# Designing a nanobody against Bradyrhizobium NifW

Target, the nitrogenase-stabilizing/protective protein NifW: MTEFVTSDFLASDLHTWLSQQHHGLRTFKTFQQKLETLSSDDPEQRAVCRLLSGLVGSYIEAFDEAPLPVTVADRAYGRLLDLVASLDLRGNTDRRLADINRIAACDLLH

Starting nanobody (numbered sequentially along the chain): QVQLQESGGGLVQPGGSLRLSCAASGRISDSMAMSWFRQAPGKEREFVAVAYGKIGKTFYADSVQGRFTVSRDDAKNTVYLQMNSLKPEDTAVYYCAIGGSRGGDEEYEYWGQGTQVTVSS

The two are predicted to dock like this:
């Protein structure tokens, strides 16, 4: 099995990548960029990636140009990490409706 | 040039309440966050609560969630911190801070001098 030492980034890599990042707003911006690329390049995961991008985008817009205390950032990061861990991002669509609803129920601003 | 003045600190028994106020001398824009921090002796300054005007939301440190309420009065350029069910570990100097600077180096631009809160029997 090929390790991820290539330039290709898959939706199934999202959780591992996110788990290794600092909790600041830049991580959310980079994560959104990856989601936008995946939604363009991966038809199987397009809907989930686009919904996640919207969720993260609302958080980015809320705190852009504003102070972001560590406690607020840590809480939002933890919620996003837990959400992403709960999704089936390996190309299997059996859980798609449940995953879409799980994303729709998440609020990073609380 | 915003100047901040805290008031309302004092000595209170455990279980008691205090209301802190922070009056700003200049106009506060909706894009600025108005926050409370505290620093106990020998400890680093820690976040307590923040009120965002732009998104209309408030956030709290876990240690004060459910006991403290932050609010803004935009007509008076004032932020308040209602502190209920006070505990000895809430003893600290409480600072008001206001920020929202552009430039990516996000820190609060303006800080008050602090007001002492002491919770002791």
């Amino acid at each position: 099995m090929t390790e991820f030492v290539t330039s290709d980034f898959l939706a199934s890599d999202l959780h591992t990548w996110l788990s290794q990042q600092h909790h600041g707003l830049r991580t959310f911006k980079t994560f959104q960029q990856k989601l936008e690329t995946l939604s363009s390049d991966d038809p199987e995961q397009r809907a989930v990636c686009r919904l996640l991008s919207g969720l993260v985008g609302s958080y980015i817009e809320a705190f852009d140009e504003a102070p972001l205390p560590v406690t607020v950032a840590d809480r939002a990061y933890g919620r996003l990490l837990d959400l992403v861990a709960s999704l089936d991002l390996r190309g299997n669509t059996d859980r798609r409706l449940a995953d879409i609803n799980r994303i729709a129920a998440c609020d990073l601003l609380h | 040039q915003v100047q901040l003045q805290e008031s309302g600190g004092g000595l209170v028994q455990p279980g008691g309440s205090l209301r802190l106020s922070c009056a700003a001398s200049g106009r506060i824009s909706d894009s600025m966050a108005m926050s409370w921090f505290r620093q106990a002796p020998g400890k680093e300054r820690e976040f307590v609560a923040v009120a965002y005007g732009k998104i209309g939301k408030t956030f709290y440190a876990d240690s004060v969630q459910g006991r403290f309420t932050v609010s803004r009065d935009d007509a008076k350029n004032t932020v308040y911190l209602q502190m209920n069910s006070l505990k000895p570990e809430d003893t600290a100097v409480y600072y008001c801070a206001i920020g929202g600077s552009r430039g990516g180096d996000e820190e609060y631009e303006y800080w008050g001098q602090g007001t002492q809160v002491t919770v002791s029997s």

Nothing here was measured: all structures and outcomes are computational predictions.

## Trial 1: Y108L

Y108L versus the starting design: predicted worse. The binder's Tyr108, in CDR3, packs against Pro67 in a target loop, while the leucine variant has no reliable pose. Aromatic faces pair well with proline rings, and a branched aliphatic side chain may be a poor substitute. The starting design remains the current lead.

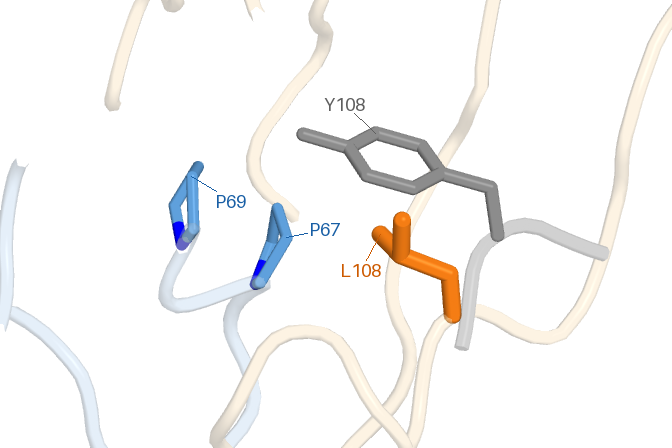
Y108L near target Pro67 and Pro69, with the old side chain gray, the new one orange and target residues blue. Here and below, any dashes link polar atoms that lie close in one sampled model; a bond that most other predictions lack is treated as absent in the text.

## Trial 2: Y52W

The Y52W binder is predicted to grip the target less tightly than the current lead. Tyr52 in CDR2 rests on target Phe63 and Ala66 and hydrogen bonds to the Pro67 backbone. Tryptophan leaves the docking uncertain, perhaps because it is bulkier and lacks the hydroxyl. Tyr52 stays.

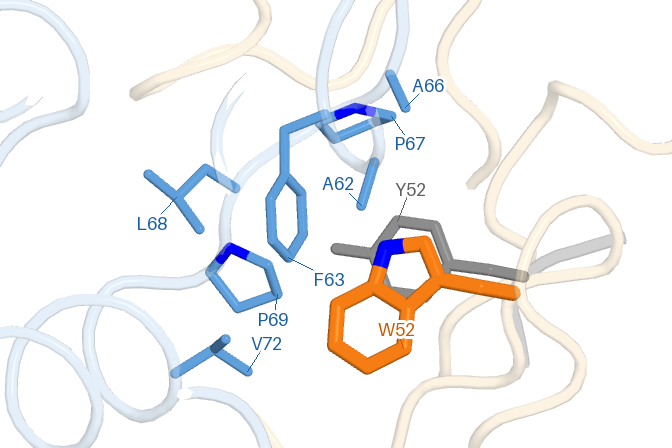
Y52W with target residues including Phe63, Ala66 and Pro67.

## Trial 3: S101Y

With S101Y, the modelled complex is likely looser than the current lead's. Ser101 in CDR3 only grazes target Glu65, and the tyrosine variant cannot be placed with confidence. A large ring may not fit here, so serine is kept.

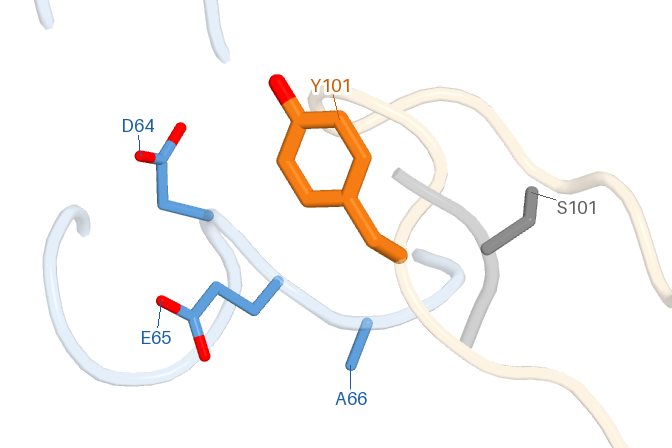
S101Y beside target Asp64, Glu65 and Ala66.

## Trial 4: I55T

Applied to the current lead, I55T is predicted to disfavor binding. Ile55 in CDR2 lies against the target's helical Ala62 and Phe63. Threonine gives no trustworthy pose; being smaller and more polar, it probably covers this hydrophobic patch less well. The change is dropped.

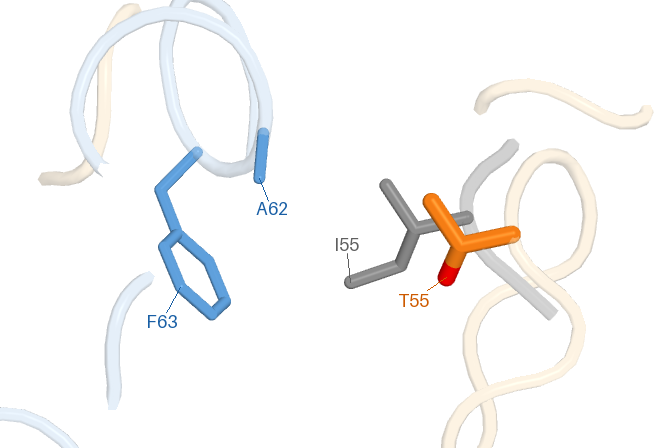
I55T laid onto the earlier design's pose, with target Ala62 and Phe63.

## Trial 5: G100R

In this model, G100R appears to leave the nanobody better at binding. Gly100 in CDR3 brushes target Glu65, Ala66 and Pro67, and arginine likewise only brushes Glu65 and Pro67. Elsewhere, the binder's Ser101 gains packing on target Pro67, while its Ile55 loses packing on Phe63.

No salt bridge appears, so the arginine's own contacts don't explain the gain. Replacing a flexible glycine might steady CDR3, or the positive charge might suit the acidic target loop. G100R joins the current lead.

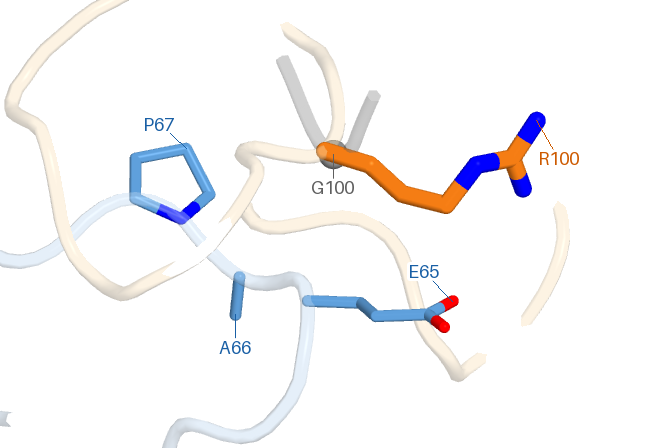
G100R next to target Glu65, Ala66 and Pro67.

## Trial 6: D105K

D105K versus the current lead: predicted worse. Asp105 in CDR3 makes only glancing contact with target Pro67 and Leu68, which hardly explains why lysine leaves the pose in doubt. The charge reversal might disturb the shape of CDR3. Asp105 stays.

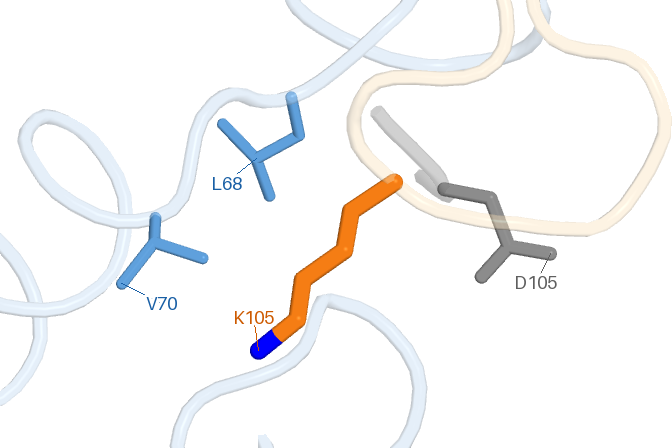
D105K near target Leu68 and Val70.

## Trial 7: S101V

The S101V binder is predicted to hold the target far less tightly. In the current lead, Ser101 forms a backbone-to-backbone hydrogen bond with target Glu65 and packs on Ala66 and Pro67. Valine yields no dependable pose. Since tyrosine also fared poorly, this close approach may need a small side chain, and serine is retained.

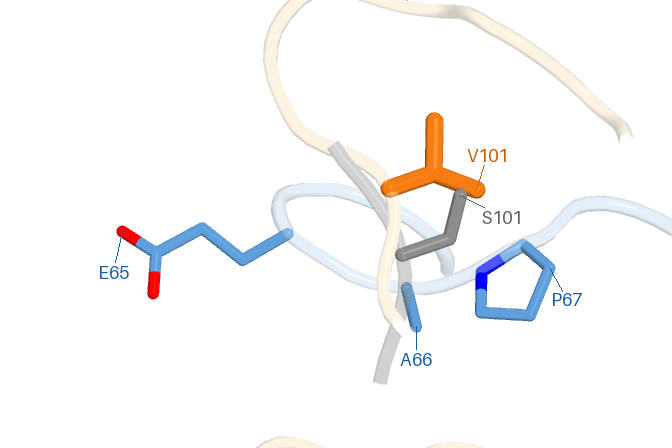
S101V against target Glu65, Ala66 and Pro67.

## Trial 8: F59Y

The complex bearing F59Y is predicted to be much tighter than the current lead's. Phe59 in CDR2 packs on target Phe63, Val72, Leu109 and His110. Tyrosine gives up the His110 packing, keeps the rest and adds a hydrogen bond to the Leu109 backbone. The binder's Ile55 also regains target Phe63.

The ring still covers the hydrophobic patch, and the hydroxyl plausibly anchors it to the target's C-terminal tail. F59Y is carried forward alongside G100R.

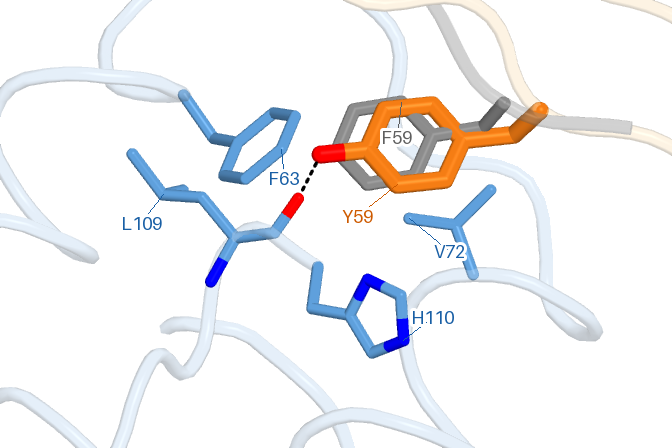
F59Y among target Phe63, Val72, Leu109 and His110.

## Trial 9: Y59T

Applied to the current lead, Y59T strongly disfavors predicted binding. Tyr59 provides packing on target Phe63, Val72 and Leu109 plus the backbone hydrogen bond, whereas the threonine variant has no convincing pose. Threonine has a hydroxyl too, but is probably too short to fill the patch or reach Leu109. Tyr59 stays.

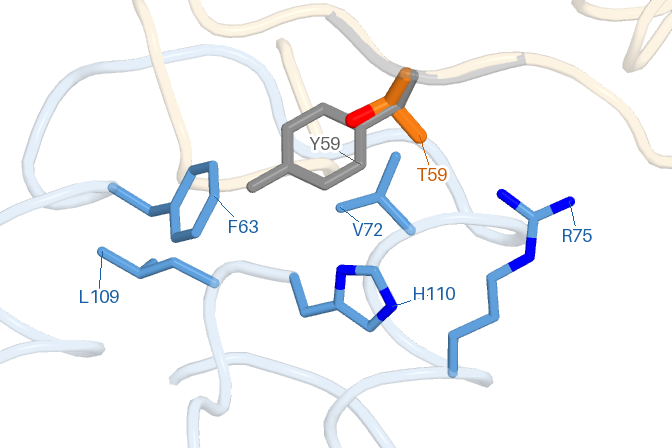
Y59T laid onto the earlier design's pose, with target residues including Phe63, Val72 and Leu109.

## Trial 10: Y108L

In this model, Y108L appears to leave the current lead far worse at binding. Tyr108 still packs on target Pro67, and leucine again makes the placement unreliable. The gains at binder positions 59 and 100 apparently cannot make up for losing this ring, so the change is discarded.

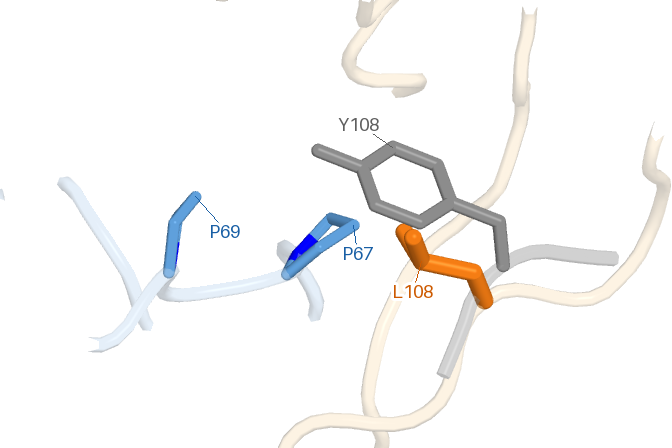
Y108L beside target Pro67 and Pro69.

## Trial 11: S101Y

S101Y versus the current lead: predicted far worse. Unlike in trial 3, Ser101 now sits snugly against target Ala66 and Pro67, with its backbone bonded to Glu65. Tyrosine once more gives no credible pose, consistent with crowding where the backbones meet. Serine remains.

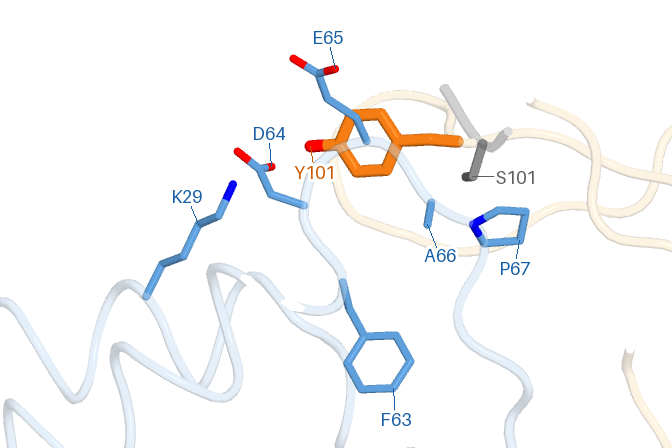
S101Y with target residues including Glu65, Ala66 and Pro67.

## Trial 12: Y52V

The Y52V binder is expected to grip the target much less tightly. Valine has neither the ring that Tyr52 lays on target Phe63 and Ala66 nor a side-chain donor for the Pro67 backbone, and its docking is uncertain. With both a larger and a smaller replacement faring worse, tyrosine's shape and hydroxyl seem well matched here. It is kept.

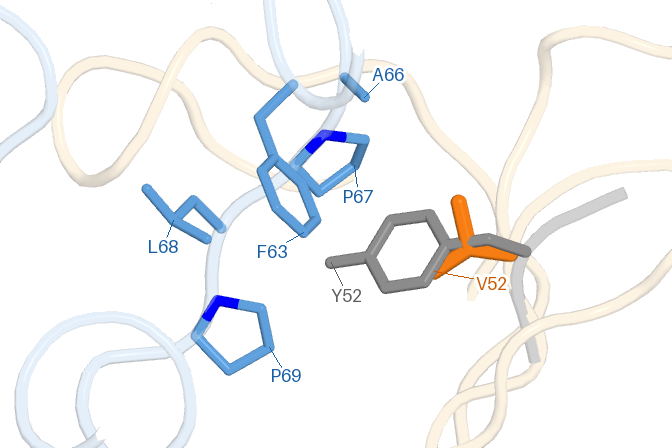
Y52V laid onto the earlier design's pose, with target residues including Phe63, Ala66 and Pro67.

## Trial 13: R100G

With R100G, the modelled complex is likely looser than the current lead's. Arg100 skims target Glu65 and Pro67; glycine skims these and Ala66. The contacts again explain little, but the reversal shows that arginine's predicted benefit persists with Tyr59 present. Arg100 stays.

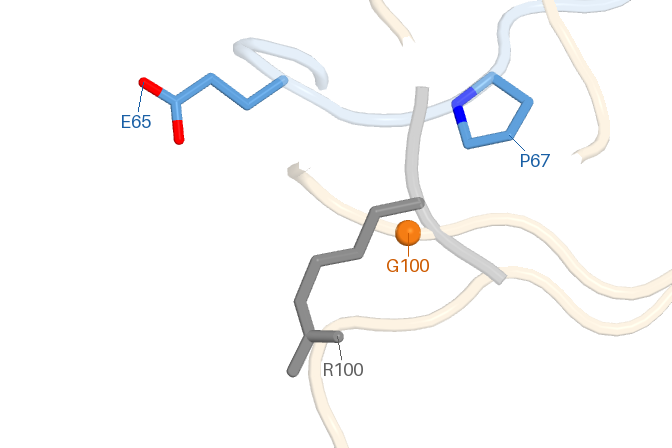
R100G near target Glu65 and Pro67.

## Trial 14: A33R

Applied to the current lead, A33R is predicted to disfavor binding heavily. Ala33 in CDR1 sets its methyl group against target Pro67, and the arginine variant cannot be docked reliably. A long, charged side chain probably has no room in this nonpolar spot. Alanine is retained.

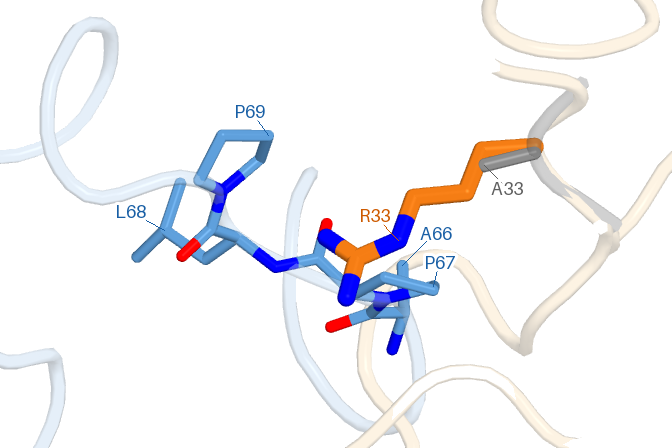
A33R laid onto the earlier design's pose, with target Ala66, Pro67, Leu68 and Pro69.

## Trial 15: Y108F

In this model, Y108F appears to make the nanobody a better binder. Both rings pack on target Pro67, so the contacts don't account for the difference. Tyr108's hydroxyl makes no hydrogen bond to the target, and removing it may lower the cost of shedding water. Taken with the leucine trials, this suggests that the ring is what matters. Y108F enters the current lead.

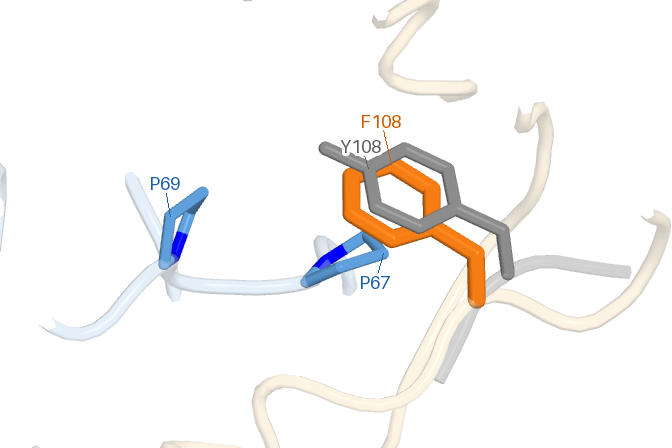
Y108F against target Pro67, with Pro69 nearby.

## Trial 16: Y59F

Y59F versus the current lead: predicted far worse. Phenylalanine keeps the packing on target Phe63, Val72 and Leu109 but loses the hydrogen bond to the Leu109 backbone. New packing of the binder's Glu106 on target Val70 does not compensate. The same kind of swap helped at position 108, but here the hydroxyl has a partner, which likely makes the difference. Tyr59 stays.

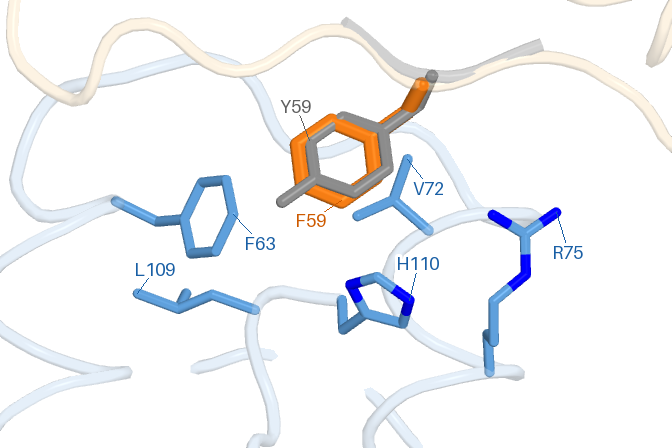
Y59F with target residues including Phe63, Val72 and Leu109.

## Trial 17: R102K

The R102K binder is predicted to grip the target about as tightly as the current lead. Arginine and lysine at this CDR3 position both make only marginal contact with target Asp64, and both are positive, so little seems to change. Arg102 is kept.

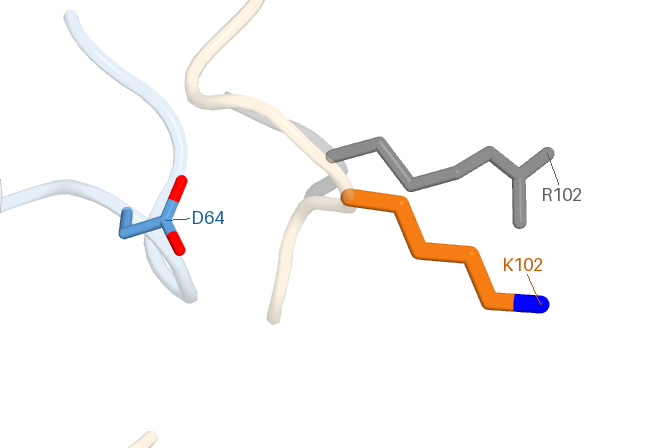
R102K near target Asp64.

## The final design

The best design carries F59Y, G100R and Y108F. It has a confidently modelled interface and is predicted to bind far better than the starting nanobody.

Final sequence: QVQLQESGGGLVQPGGSLRLSCAASGRISDSMAMSWFRQAPGKEREFVAVAYGKIGKTYYADSVQGRFTVSRDDAKNTVYLQMNSLKPEDTAVYYCAIGRSRGGDEEFEYWGQGTQVTVSS

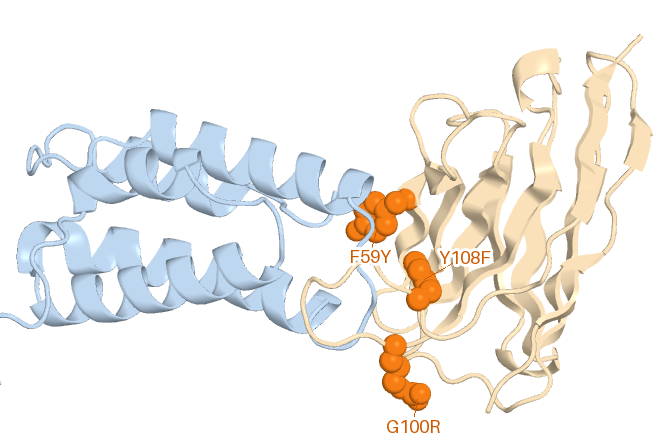
The whole final complex, with the target pale blue, the binder pale orange and the side chains changed from the start as orange spheres.

## What this target wants

Around the target's Pro67, the predictions favor aromatic rings and small side chains: binder Phe108, Tyr52, Ala33 and Ser101. CDR3 also follows this target loop through backbone hydrogen bonds, from binder Ser101 to Glu65, Gly103 to Asp64 and Asp105 to Leu68. Arginine is preferred to glycine at binder position 100, for reasons that remain unclear, while 102 accepts arginine or lysine.

On the hydrophobic patch around target Phe63, the predictions favor binder Ile55 and especially Tyr59, whose ring also covers Val72 and Leu109 and whose hydroxyl can reach the Leu109 backbone. The binder's framework adds Phe47 on target Pro69 and Thr71, and a salt bridge from its Asp62 to target Arg75, though neither position was varied.

The predictions argue against bulkier residues at binder positions 33 and 101, tryptophan or valine at 52, threonine at 55, lysine at 105, leucine at 108, and losing either the ring or the hydroxyl at 59. Broadly, they favor tyrosine where the target's backbone offers a hydrogen bond, and phenylalanine where the ring only has to pack.